# Nanobody variants against ribosomal protein uL22

The target is large ribosomal subunit protein uL22 from Ehrlichia ruminantium.

Target sequence: MSKVLVEAKGMGLRSTPYKLNLVADLIRGKPVSVAVMYLKFCKKKSARYISKVLKSAIANAQANYSVDVDNLYIKEVLVGKSFSLRRIHARARGKACRVYKHYGNVIIKLFERV

Starting nanobody, numbered sequentially along the chain: EVQLVESGGGLVQPGGSLTLSCAASGSTSKINLMAWYRQAPGKKRELVAGINRRGYPYYADSVKGRFTISRDNAKNSVYLQMNSLRAEDTAVYYCAVSILGPNWSEHWGQGTLVTVSS

All structures and effects on binding described here come from computer prediction, not from experiment.

## CDR3 and the helix around target Gln62

What happens when Pro102Val replaces a CDR3 proline that rests on target Gln62? Predicted binding is stronger, and this variant becomes the parent, the design on which further substitutions are made and judged. Val102 lies against target Ala59 and forms a backbone hydrogen bond to target Gln62, while binder Leu100 gains target Val36. Removing the proline ring frees a backbone NH and may help the loop settle against the helix.

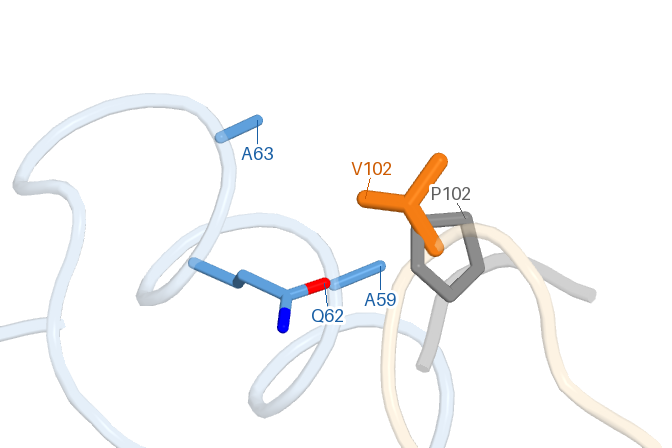
Pro102Val beside target Ala59, Gln62 and Ala63, with the old side chain gray, the new one orange and target residues blue. Only one of the repeated predictions is pictured each time, with dashes for its possible hydrogen bonds; the text follows the consensus of the predictions, so the two can differ.

What if Gly101Trp enlarges a glycine that grazes target Ile58, Gln62 and Val69, while Val102Thr replaces that new valine? Predicted binding is far weaker. Trp101 meets target Ser33 and Val69, but the nanobody shifts, Thr102 holds no lasting contact, and binder Asn32 and Leu100 lose interactions. Either crowding at 101 or polarity at 102 could be responsible.

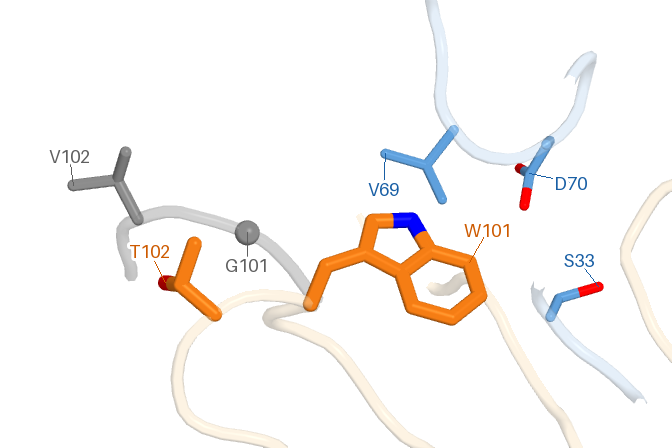
Gly101Trp and Val102Thr near target Ser33, Val69 and Asp70, with the parent overlaid on the new pose.

## Near target Asn71 and Met37

How does Arg54Leu fare, given that this CDR2 arginine hydrogen-bonds to target Asn71? Predicted binding is about the same, so the parent stays. Leu54 finds no stable partner, which suggests the hydrogen bond contributes little.

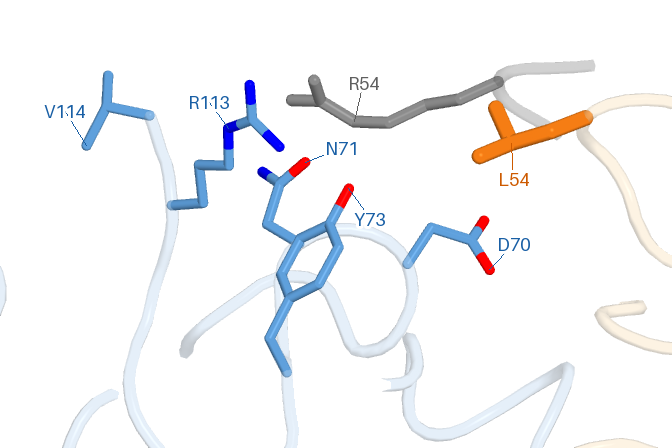
Arg54Leu with target Asp70, Asn71 and Tyr73.

What comes of pairing Leu33Ile, at a CDR1 leucine touching target Met37, with Ser98Leu, at a CDR3 serine with no regular contact? The pair gives stronger predicted binding, and both are carried forward. Ile33 covers target Ser33, Val36 and Met37, whereas Leu98 only brushes target Val36 and Lys40. Isoleucine's branching may suit this helix, though this variant alone cannot divide the credit.

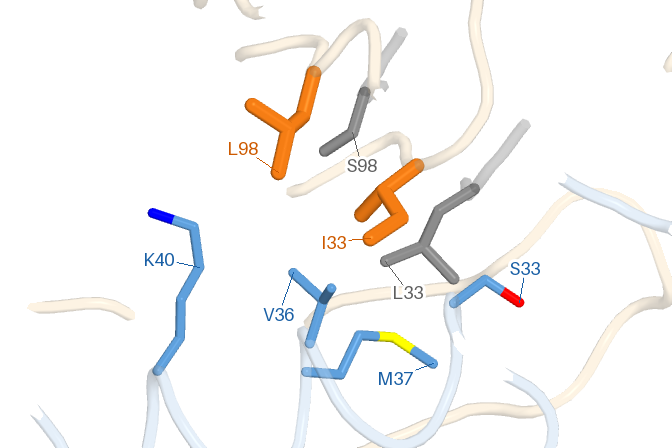
Leu33Ile and Ser98Leu against target Ser33, Val36, Met37 and Lys40.

And if Ile33Leu restores the leucine while Val102Arg replaces the valine, now on target Ala59 and Ala63? Binding is predicted to be weaker. Leu33 reaches the same three residues as isoleucine, and Arg102 keeps both alanines but lacks the backbone bond to target Gln62. That loss, or a subtly poorer fit at 33, may explain the result.

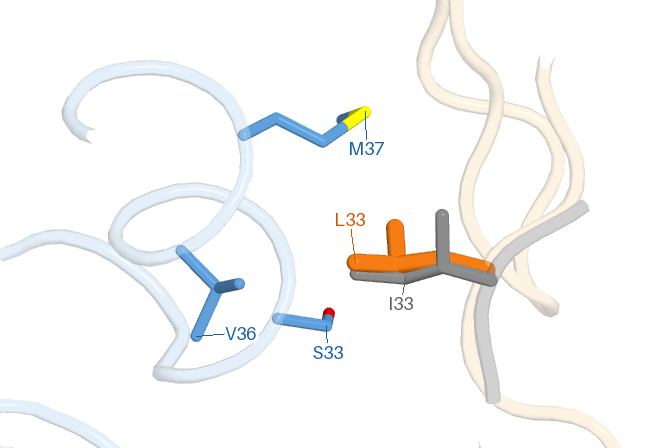
Ile33Leu beside target Ser33, Val36 and Met37.

## From target Val36 to Phe41

What do Tyr58Asp and Gly101Lys do, when the CDR2 tyrosine lies on target Tyr38 and Phe41 and the glycine skims the surface around target Gln62? They leave predicted binding weaker. Asp58 touches and hydrogen-bonds to target Tyr38 but loses target Phe41, and Lys101 scarcely reaches target Gln62. A charge probably suits the aromatic patch poorly, although the lysine may share the blame.

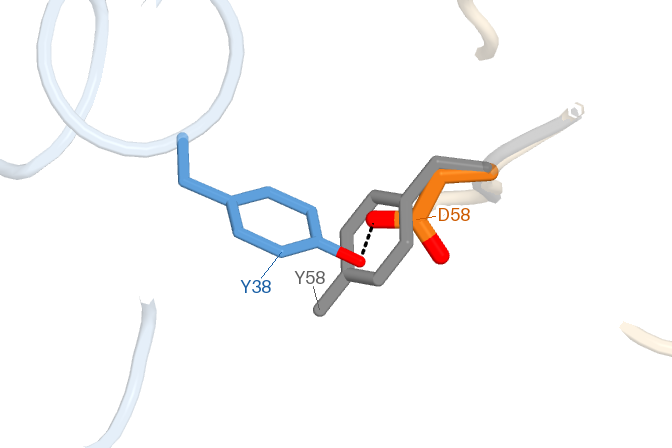
Tyr58Asp at target Tyr38, with the parent overlaid on the new pose.

In CDR3, Glu106 forms a salt bridge with target Lys40, so what follows from Glu106Met? Much weaker binding is predicted. Met106 settles on target Phe41, the nanobody moves, and hydrogen bonds to target Asp70 and Tyr73 disappear. The charge pair seems to fix the binder's orientation in a way that a neutral side chain cannot.

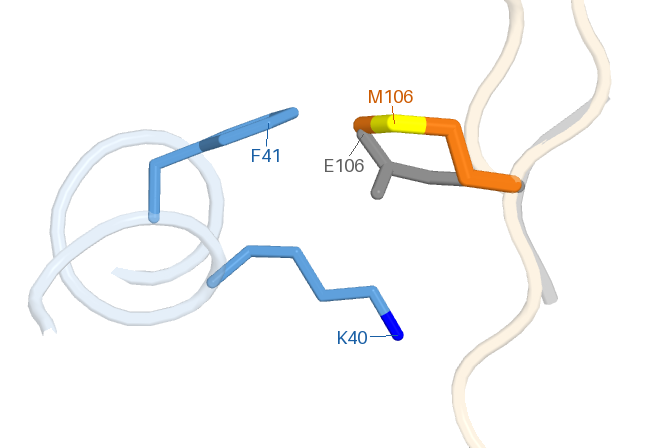
Glu106Met near target Lys40 and Phe41, with the parent overlaid on the new pose.

How does the interface respond to Leu100Phe, where the CDR3 leucine sits among target Ser33, Val36 and Val69? Predicted binding becomes far weaker. Phe100 touches the same residues, so the local contacts do not explain the drop. Binder Leu47, Arg54 and Ala60 each lose a contact, hinting that the rigid ring disturbs the fit further away.

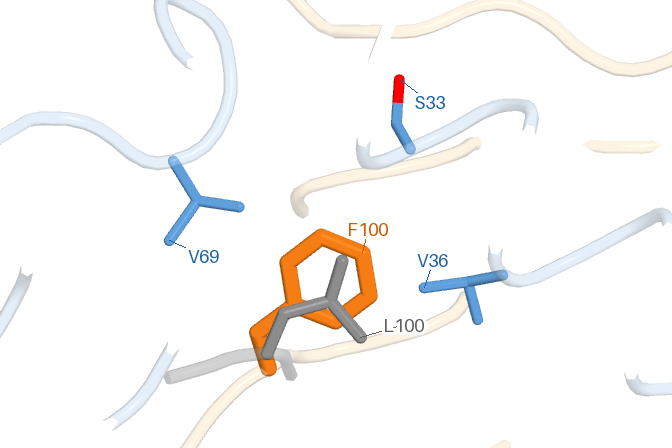
Leu100Phe among target Ser33, Val36 and Val69.

## The target's acidic stretch and aromatic patch

What is the effect of Asn32Tyr, at a CDR1 asparagine hydrogen-bonded to target Asp70? Predicted binding hardly changes, and the parent is retained. Tyr32 hydrogen-bonds to target Asp68 and leans on target Val69 and Asp70, apparently an even trade.

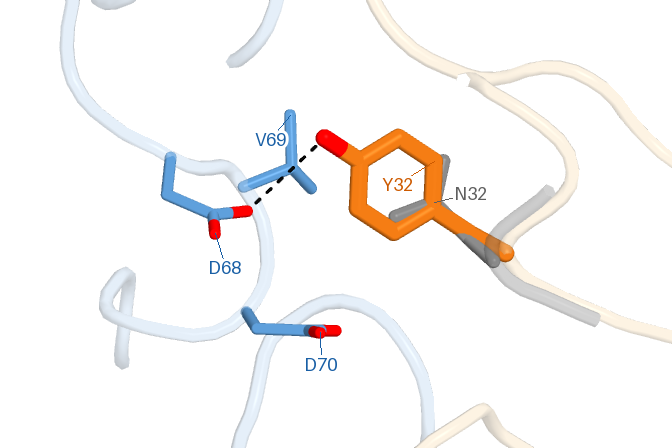
Asn32Tyr beside target Asp68, Val69 and Asp70.

What about Tyr58Leu with Tyr59Phe, where the first tyrosine contacts target Tyr38 and Phe41 and the second only grazes that phenylalanine? Predicted binding is far stronger, making this the new parent. Leu58 spans target Met37, Tyr38 and Phe41, Phe59 remains peripheral, and binder Lys30 gains a salt bridge to target Asp68. Leucine plausibly fits the hydrophobic patch more closely, but neither substitution is tested alone.

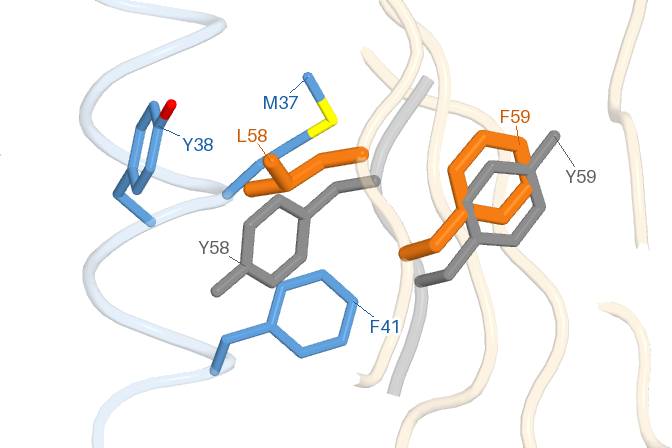
Tyr58Leu and Tyr59Phe with target Met37, Tyr38 and Phe41.

What if Leu58Asp replaces that leucine while Trp104Phe alters a CDR3 tryptophan lying on target Val36 and Lys55? The result is much weaker predicted binding. Asp58 gives up target Met37, and Phe104 gives up target Val36. Both reduce nonpolar contact with the same helix, a likely cost.

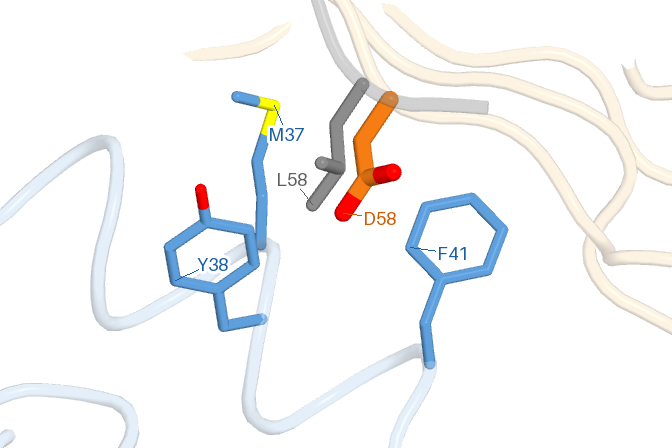
Leu58Asp against target Met37, Tyr38 and Phe41.

With binder Arg54 now hydrogen-bonded to target Asn71 and the backbone of target Asp70, what does Arg54His do? It leaves predicted binding essentially level and is not kept. His54 preserves the backbone bond and rests on target Asp70, while the bond to target Asn71 again appears dispensable.

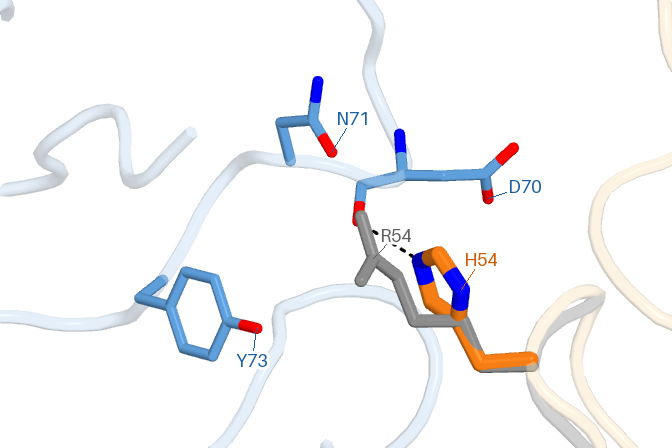
Arg54His near target Asp70, Asn71 and Tyr73.

How does Leu58Trp compare with the leucine on target Met37, Tyr38 and Phe41? Its predicted binding is weaker. Trp58 has the same three partners, so the difference may lie in how a bulky, flat ring fits among them.

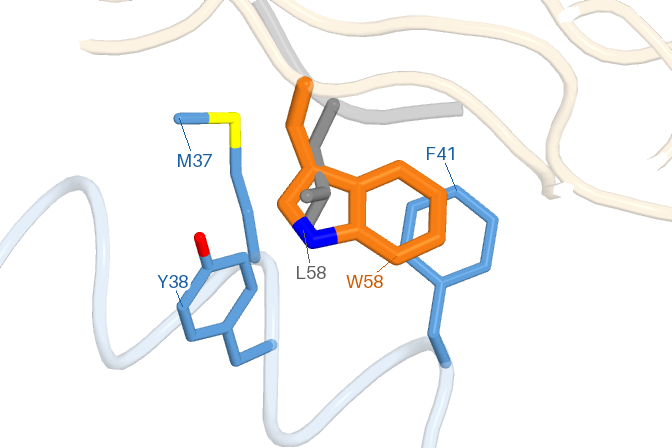
Leu58Trp against target Met37, Tyr38 and Phe41.

What happens when Leu58Asp, on that same patch, comes with Arg53His, at a CDR2 arginine salt-bridged to target Asp70? Predicted binding is weaker than the parent's. His53 only just reaches target Asp70, which binder Lys30 now pairs with, and Asp58 again misses target Met37. Every variant containing Asp58 loses ground, which points to the charge, though each has a second substitution.

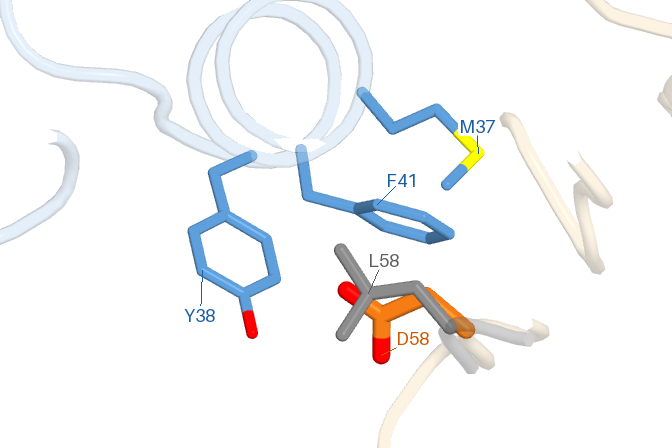
Leu58Asp, from the variant that also has Arg53His, with target Met37, Tyr38 and Phe41.

## Contacts around target Ser33 and Val36

What does the reversal Leu98Ser do, given the leucine's light contact with target Val36 and Lys40? Predicted binding is little altered, and Leu98 stays. Ser98 brushes only target Lys40. This suggests that Ile33 supplied the earlier gain, although the parent has changed since then.

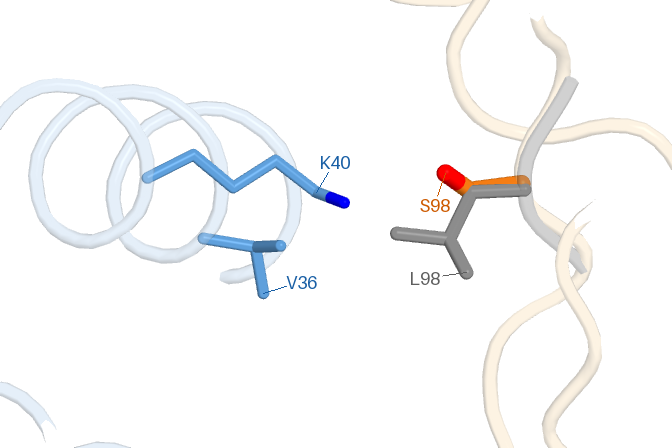
Leu98Ser beside target Val36 and Lys40.

What of Arg54Tyr and Trp104Tyr, replacing the arginine at target Asp70 and Asn71 and the tryptophan on target Val36 and Lys55? Binding is predicted to be much the same, and neither is adopted. Tyr54 keeps both hydrogen bonds. Tyr104 loses target Val36 but stays on target Lys55 and adds a hydrogen bond to it, a possible compensation that phenylalanine cannot offer.

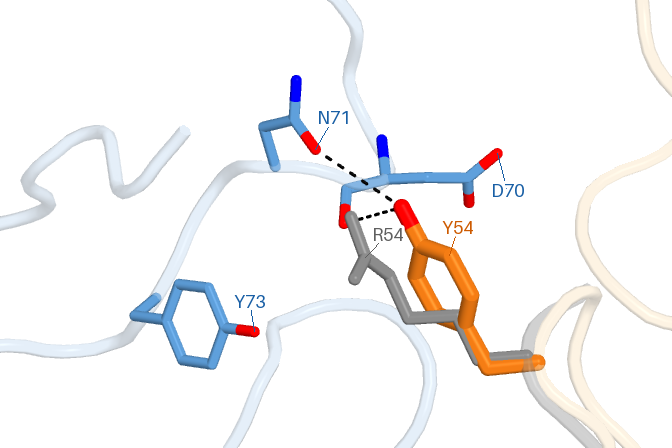
Arg54Tyr with target Asp70, Asn71 and Tyr73.

How do Asn52Asp and Tyr56Phe fare in CDR2, where the asparagine hydrogen-bonds to target Ser33 and the tyrosine covers target Val34? There is no clear change in predicted binding, so the parent stands. Both interactions survive, and Asp52 also lies against target Ser33 and Met37. The amide nitrogen and the tyrosine hydroxyl seem unnecessary.

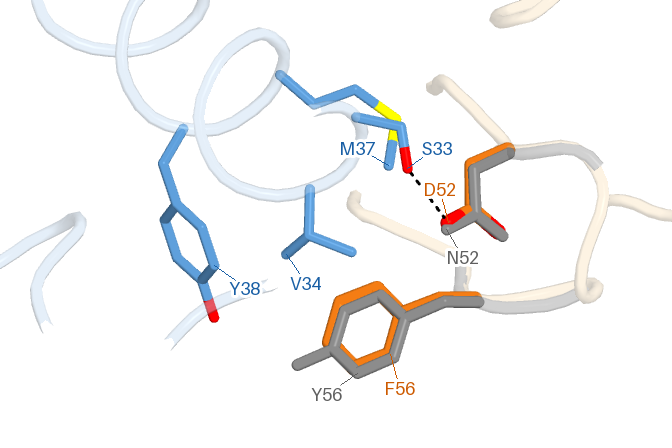
Asn52Asp and Tyr56Phe near target Ser33, Val34, Met37 and Tyr38.

## The interface as a whole

The best design carries Leu33Ile, Tyr58Leu, Tyr59Phe, Ser98Leu and Pro102Val, and its predicted binding is far stronger than that of the starting nanobody.

Its sequence: EVQLVESGGGLVQPGGSLTLSCAASGSTSKINIMAWYRQAPGKKRELVAGINRRGYPLFADSVKGRFTISRDNAKNSVYLQMNSLRAEDTAVYYCAVLILGVNWSEHWGQGTLVTVSS

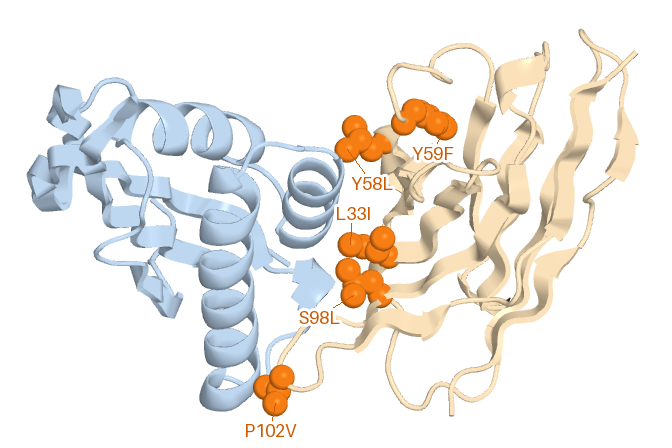
The final complex, with the target pale blue, the binder pale orange and side chains that differ from the start as orange spheres.

What does this target want from a binder? The predictions favor medium-sized aliphatic side chains against its helices: Ile33 and Leu100 around target Ser33 and Val36, Leu58 on target Met37, Tyr38 and Phe41, and Val102 by target Ala59 and Ala63, with its backbone bonded to target Gln62. They also favor an acidic residue at binder position 106, where glutamate pairs with target Lys40. Tryptophan, or apparently tyrosine, serves at 104, and binder Lys30 and Arg53 complement target Asp68 and Asp70.

Binder positions 32, 52, 54, 56 and 98 tolerate the alternatives tried. The predictions argue against large rings at 58 and 100 and against losing the salt bridge at 106. Less certainly, because the evidence comes from paired substitutions, they disfavor aspartate at 58, bulk in place of Gly101, and polar or charged side chains at 102.